Target, a bacterial replication protein or possibly one domain of it: MNALLMAMCFYYDPLSNKVLRSLREIALECGLATKSLSGEVSITRAIRALESLEKDFEFVACSSDCYSTAEIFFTPKLFEFLGVFPLSLSEARLKCLAAKNSGRESAADII

Starting design, a 79-residue minibinder: SFEAMKNRALLLIVIAKYALLGSPNATEEDFDFLTEMFRKLLKAKTKEEIKEIVREVYERFRGFLSEEERRLFEELLNQ

Co-folded model of the target and the binder:
Amino acid sequence: MNALLMAMCFYYDPLSNKVLRSLREIALECGLATKSLSGEVSITRAIRALESLEKDFEFVACSSDCYSTAEIFFTPKLFEFLGVFPLSLSEARLKCLAAKNSGRESAADII
Amino acid sequence: SFEAMKNRALLLIVIAKYALLGSPNATEEDFDFLTEMFRKLLKAKTKEEIKEIVREVYERFRGFLSEEERRLFEELLNQ
Repeated sequence: MNALLMAMCFYYDPLSNKVLRSLREIALECGLATKSLSGEVSITRAIRALESLEKDFEFVACSSDCYSTAEIFFTPKLFEFLGVFPLSLSEARLKCLAAKNSGRESAADII
Repeated sequence: SFEAMKNRALLLIVIAKYALLGSPNATEEDFDFLTEMFRKLLKAKTKEEIKEIVREVYERFRGFLSEEERRLFEELLNQ
């Protein structure tokens, strides 16, 4: 659970307000994916965790209930929950917007 | 505990990323390095591995961090 949330925070892009990795990719990194000998990947644990983050904790809003493909957005409740650094996340978003307005462009954000 | 320390370390790496996002001086190489450290941290199995990863991030990105953020890194590194 916590590793999934932290990975979503890590891949979150404040300029597009979206998590820039698929749930499948994150699940593989967090150990929430099960691989068979044939290479088949199941992310059921990741889907259940994301659903809980949306429905039970209200930390995220998903664009659809097909969680494997849904866009994932962060809510103000998540920023409050992070507690120690809710201001730093908001400040980073403002700094990114300010940098974009000054003409600075990050090539990493295109991918 | 190991899991508590790992969760704190993961949060520190996220904080470092946001510090880089807010700076005009951060490079694509800085973000690539941080991504590799984040992935290594997800796989870390000992407290020593966690501390080494966090130390590498701190040493490279200390100049991007506020005083409060530096204190949080140092607390983890000193336990």

The site is a largely nonpolar, helical surface around target Met6, Ala7, Cys9 and Phe10, bordered by Glu29, Tyr12 and the C-terminal region. The binder approaches it with helices 1 and 2. All structures and changes in binding described here are computed, not measured.

## V14F/F38M

Binding is evaluated for V14F/F38M, which greatly hurts it in the prediction. In the starting design, our first template, binder Val14 touches target Cys9 and Phe10, while Phe38 covers target Met6, Ala7 and Phe10. The mutant has no reliable pose. Crowding at 14 or losing the ring at 38 could be responsible.

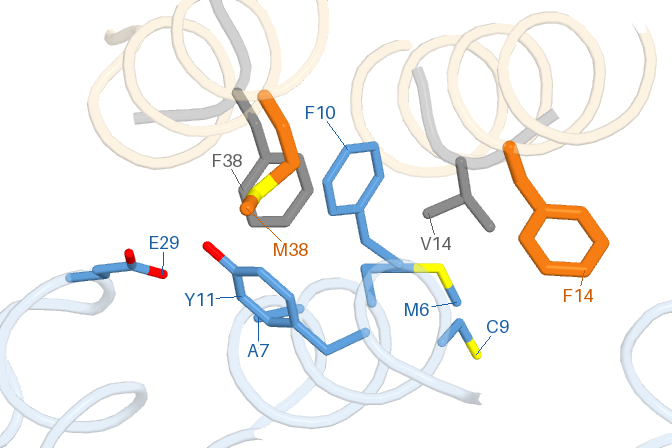
V14F/F38M near target Met6, Ala7, Cys9 and Phe10, with old side chains gray, new ones orange and target residues blue. Dashes in these pictures mark polar contacts in a single prediction; some don't hold up in repeat predictions, and the text doesn't count them.

## G22D/L34R

Introduced into the binder, G22D/L34R gives a severely compromised predicted affinity. Binder Gly22 only grazes target Ala92 and Lys95, but Leu34 lies against target Phe10. The mutant cannot be placed confidently; a charge in that nonpolar contact is one possible cause.

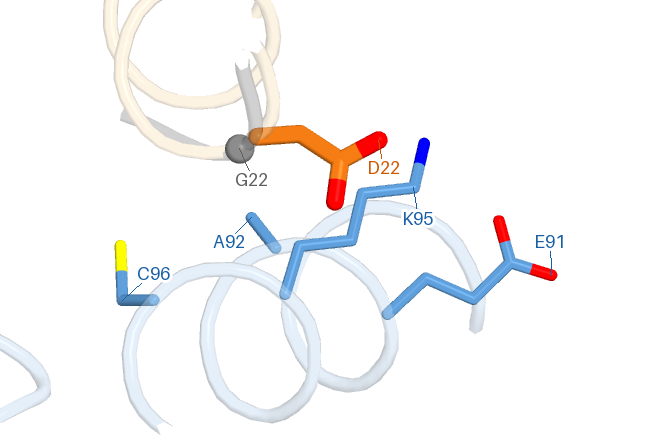
G22D overlaid on the template's pose, near target Ala92 and Lys95.

## L10I/E28D

Once L10I/E28D is made, the modelled interaction is badly undermined. Binder Leu10 rests on target Met6, whereas Glu28 has no lasting target contact. No dependable pose remains, perhaps because isoleucine branches closer to the backbone, though neither substitution is tested alone.

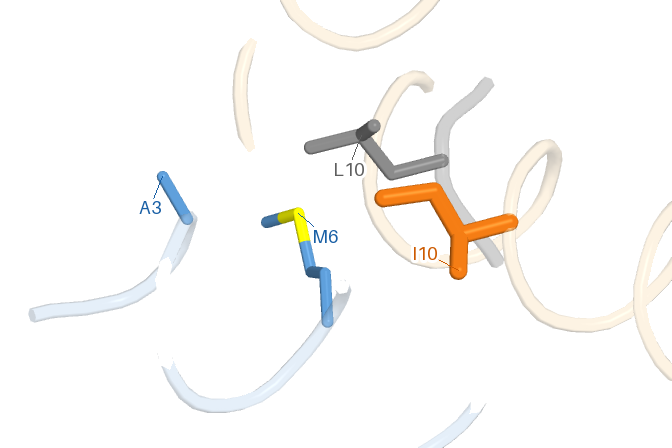
L10I beside target Ala3 and Met6.

## L72Q

L72Q is predicted to make the binder neither tighter nor looser than the template. Leu72, on binder helix 4, just brushes target Val84, and glutamine gives up that apparently dispensable contact.

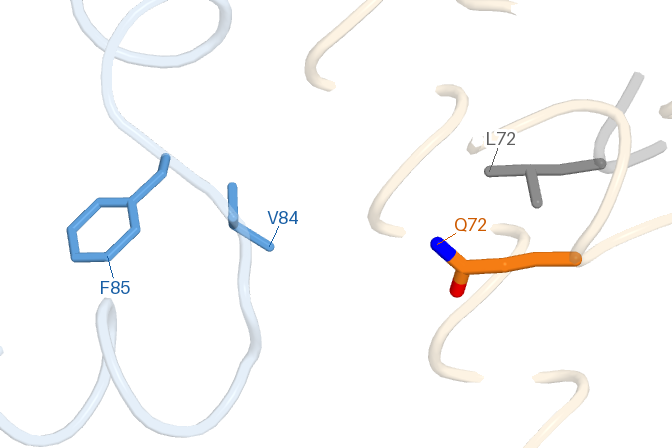
L72Q near target Val84 and Phe85.

## V14L

The short version for V14L: much better predicted binding. Leucine keeps valine's contacts with target Cys9 and Phe10, and the pose shifts. Binder Asn7 gains packing on target Met1, Lys17 reaches target Ile111, and Leu20 makes a backbone hydrogen bond to target Arg104.

In exchange, binder Leu11 leaves target Met6, Lys17 stops packing on target Phe10, and Tyr18 loses its hydrogen bond to the target Cys9 backbone. Leucine's longer reach and affinity for helical backbones may seat helix 1 better. This mutant becomes the template.

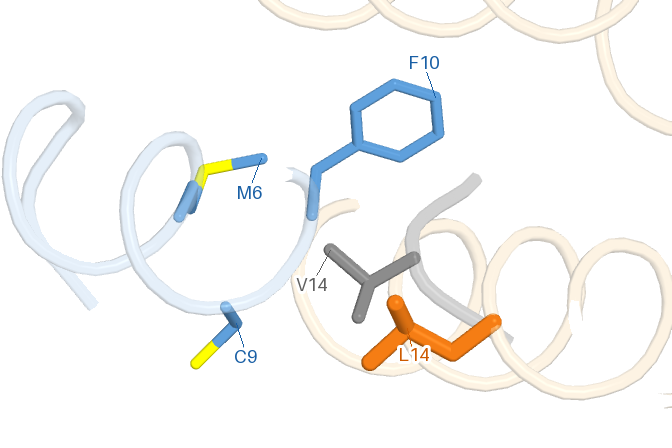
V14L with target Met6, Cys9 and Phe10.

## N7M/F38V

In the model, N7M/F38V hurts binding severely. Methionine cannot reproduce the side-chain hydrogen bonding of binder Asn7, which bonds to the target Met1 backbone. Valine offers much less surface than Phe38 to target Met6, Ala7 and Phe10. Either change could explain the lack of a credible pose.

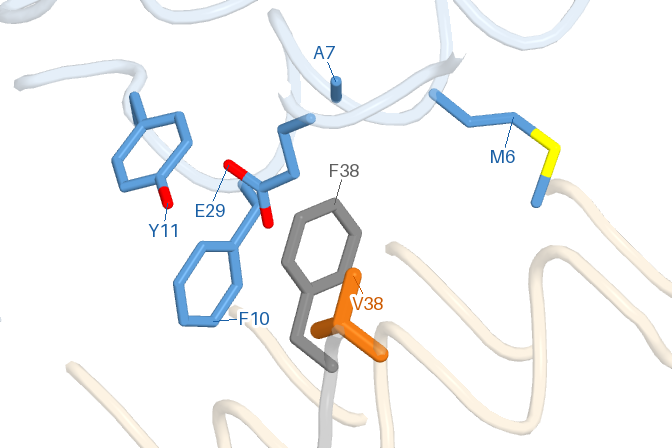
F38V near target Met6, Ala7 and Phe10.

## F38Y

Introduced alone, F38Y leaves predicted affinity heavily compromised. Adding just a hydroxyl to the ring that covers target Met6, Ala7 and Phe10 leaves no reliable pose. This suggests a snug, nonpolar fit that accommodates neither extra length nor a polar tip.

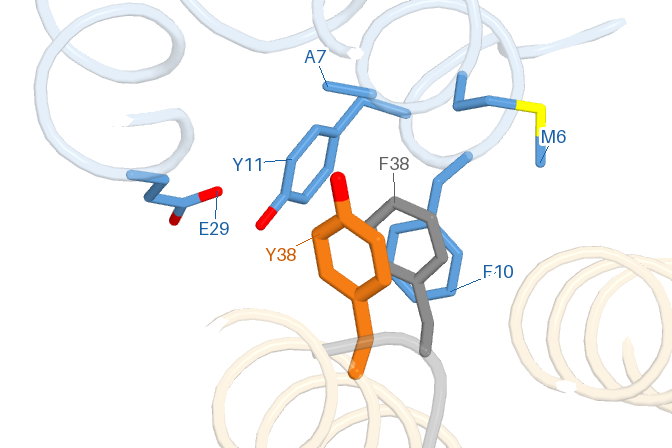
F38Y near target Met6, Ala7, Phe10 and Glu29.

## K17N/L21V

With K17N/L21V, the computed interaction is sharply weakened. Binder Lys17 hydrogen bonds to the backbone of target Phe10 and Tyr12 and lies against Ile111. Binder Leu21 contacts target Lys95 and Ala107, with a backbone hydrogen bond to Arg104. Both replacements are shorter and may fall short of these partners; the pose becomes uncertain.

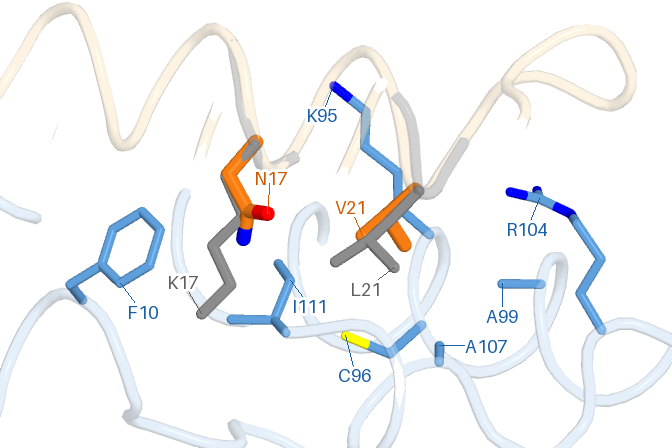
K17N/L21V overlaid on the template's pose, near target Phe10, Lys95, Arg104, Ala107 and Ile111.

## L21I/N25K

L21I/N25K is predicted to make a tighter binder than the template. Ile21 retains leucine's contacts and adds target Cys96, although binder Leu20 loses its backbone bond to target Arg104. Loop position 25 has no steady target contact before or after. Better nonpolar fit at 21 is plausible, but the substitutions are not separated. Both enter the template.

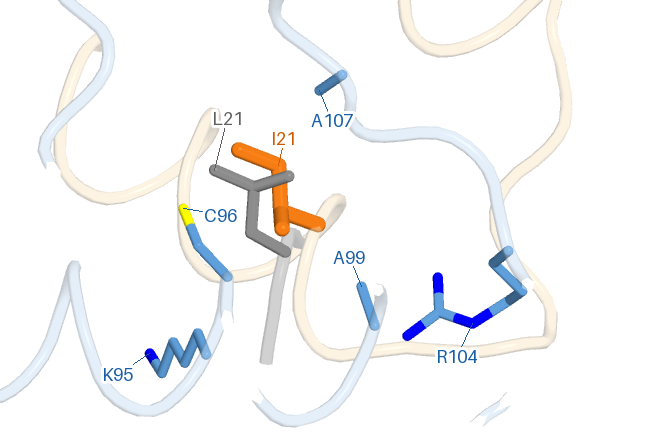
L21I among target Lys95, Cys96, Arg104 and Ala107.

## T35H

The short version for T35H: likely no change in computed binding. Histidine keeps threonine's contact with target Phe10 and adds packing and a hydrogen bond with target Tyr11. Binder Arg39 meanwhile stops packing on target Glu29, possibly offsetting the gain. The template keeps Thr35.

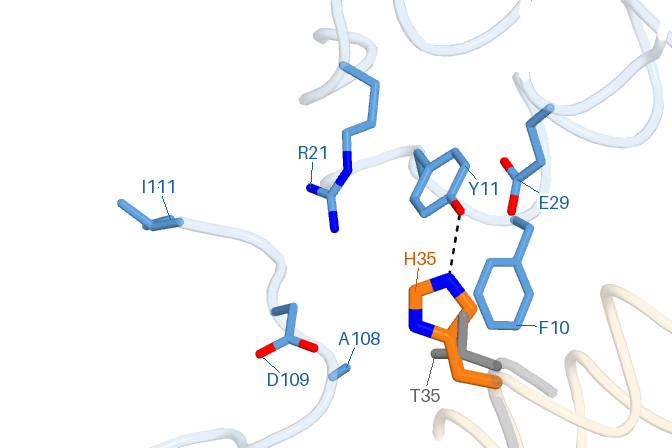
T35H near target Phe10, Tyr11 and Glu29.

## K6T/F38L

Evaluated together, K6T/F38L greatly hurts predicted binding. Binder Thr6 still touches target Met6, as lysine does. Leu38, however, keeps only target Phe10, losing Met6 and Ala7. The contacts suggest that leucine cannot span the patch, although a contribution from K6T is possible.

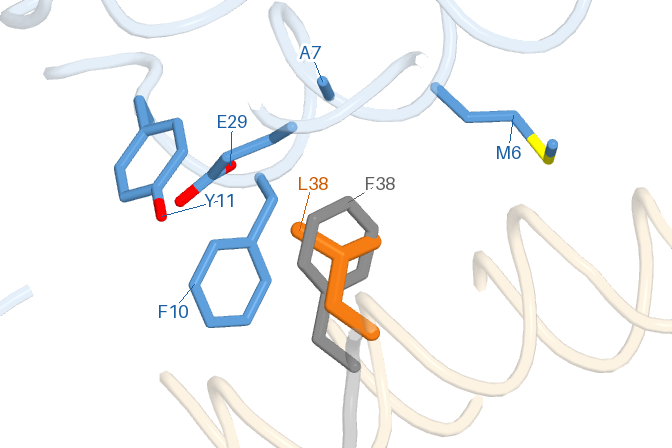
F38L with target Met6, Ala7 and Phe10.

## D32E/T35H

Introduced into the binder, D32E/T35H gives an essentially conserved predicted affinity. Glu32 reaches target Ile110, which aspartate does not, His35 again engages target Tyr11, and binder Glu28 meets target Ala107. Binder Lys17 and Arg39 lose their packing on target Ile111 and Glu29, respectively. The exchanges appear to cancel, and the template stands.

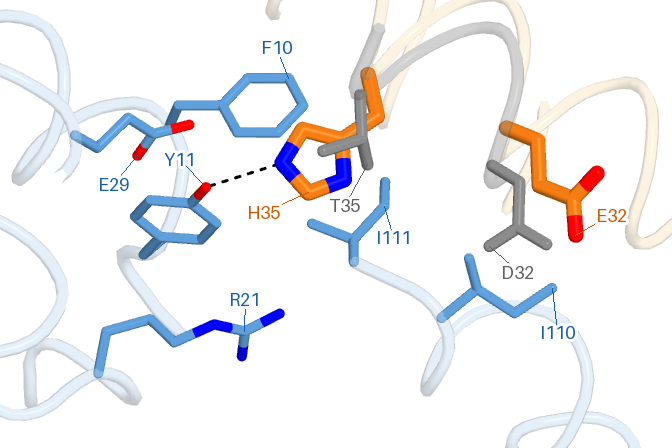
D32E/T35H near target Phe10, Tyr11, Ile110 and Ile111.

## K17W/E69W

Once K17W/E69W is made, the predicted interaction is badly undermined, with no trustworthy pose. Binder Glu69 only skims target Lys95, whereas Lys17 bonds to the backbone of target Phe10 and Tyr12. Like asparagine, tryptophan lacks lysine's long, flexible amine-tipped chain, which may matter here.

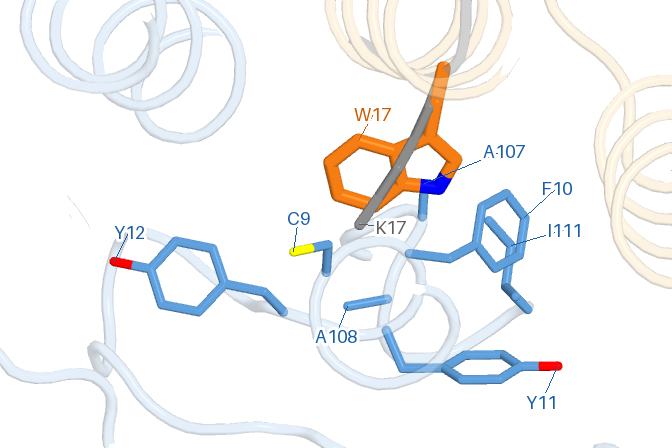
K17W overlaid on the template's pose, near target Phe10, Tyr12 and Ile111.

## L34F/F38I

L34F/F38I is expected to make a far looser binder. Both original helix 2 residues press on target Phe10, and Phe38 also covers Met6 and Ala7. The mutant has no convincing pose, so a ring at 34 apparently cannot stand in for the one at 38.

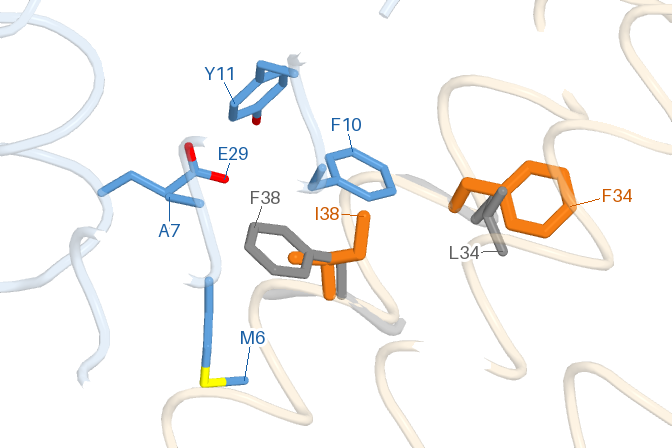
L34F/F38I overlaid on the template's pose, near target Met6, Ala7 and Phe10.

## F31L/L42K

The short version for F31L/L42K: much worse predicted binding. Binder Leu31 retains phenylalanine's partners, target Ala107, Ile110 and Ile111. Lys42 keeps target Met6, loses Ala3 and forms a salt bridge with Glu29. That ion pair seems not to repay reduced nonpolar coverage at one or both positions.

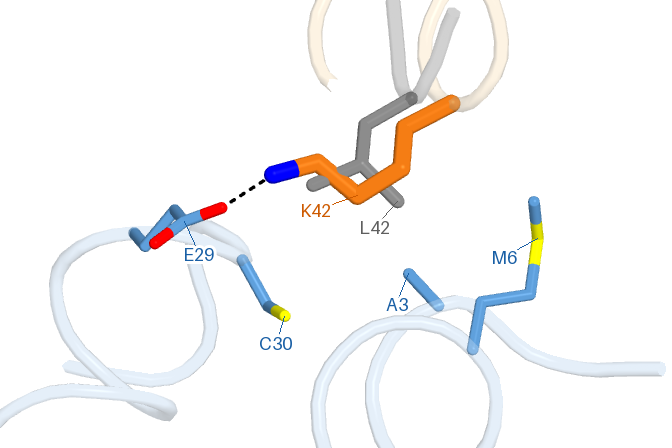
L42K with target Ala3, Met6 and Glu29.

## K47E/S66E

In the prediction, K47E/S66E neither helps nor hurts binding. Neither binder position, on helix 3 and in a loop respectively, holds a target contact before or after. The template is unchanged.

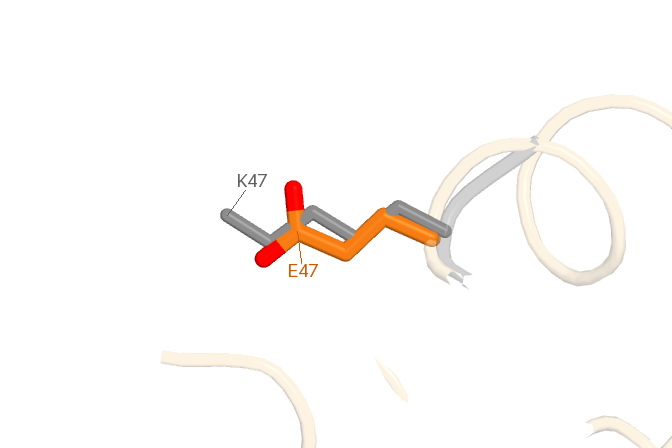
K47E, with no target residue close enough to draw.

## R8E/L11D

Introduced into the binder, R8E/L11D gives an improved predicted affinity. Neither helix 1 position steadily touches the target in the template or the mutant, so contacts do not explain the gain. The added negative charge might act at a distance. Both substitutions enter the template.

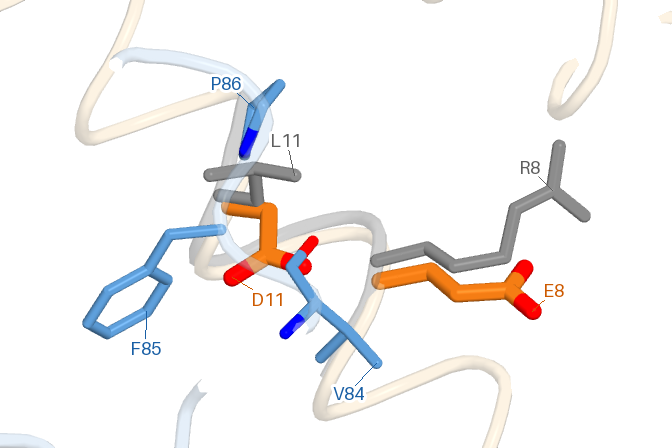
R8E/L11D near target Val84, Phe85 and Pro86.

## E3D/L10K

With E3D/L10K, the modelled interaction is severely undermined and the pose is unreliable. Binder Glu3 has no lasting target contact, while Leu10 sits on target Met6. Together with the earlier isoleucine mutant, this suggests a need for leucine's shape and nonpolar character, though both mutants carry a second substitution.

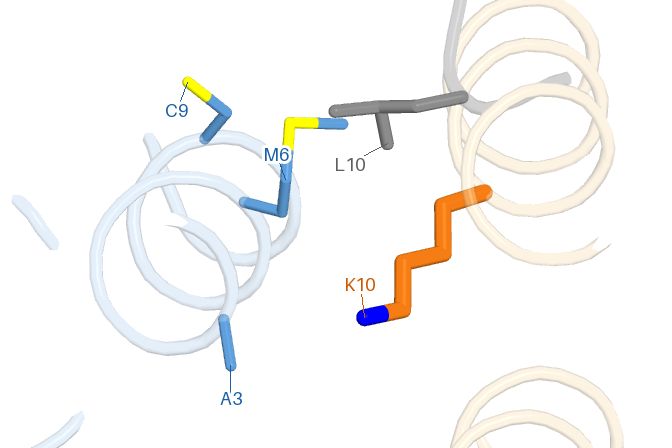
L10K near target Ala3, Met6 and Cys9.

## What the predictions favor

The best design combines V14L, L21I/N25K and R8E/L11D. It has a confidently modelled interface and is predicted to bind far better than the starting design.

Final sequence: SFEAMKNEALDLILIAKYALIGSPKATEEDFDFLTEMFRKLLKAKTKEEIKEIVREVYERFRGFLSEEERRLFEELLNQ

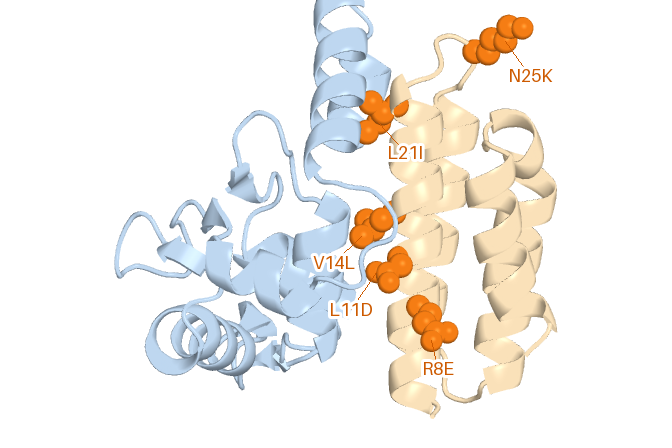
The final complex, with the target pale blue, the binder pale orange and side chains that differ from the start as orange spheres.

The predictions favor close nonpolar packing around target Met6 and Phe10. Binder Leu10, Leu41 and Leu42 meet Met6; Ile13, Leu14 and Leu34 meet Phe10; and Phe38 spans both. The firmest evidence, from single substitutions, supports leucine over valine at 14 and phenylalanine over tyrosine at 38. Every mutant replacing Phe38 fares far worse.

Around this core, the models favor a long hydrogen-bond donor, binder Lys17, for the target backbone at Phe10 and Tyr12, and a nonpolar Ile21 against target Lys95 and Cys96. Binder Tyr18 also bonds to the target Tyr12 backbone, Phe31 covers target Ala107 and Ile110, and Arg39 pairs with target Glu29.

Paired substitutions argue, less directly, against charges at binder positions 10, 34 and 42, and against replacing Lys17 or shrinking residues 21 and 31. Binder positions 32, 35, 47, 66 and 72 tolerate the polar substitutions tried, but new contacts at the rim bring no predicted benefit when existing packing is lost in exchange.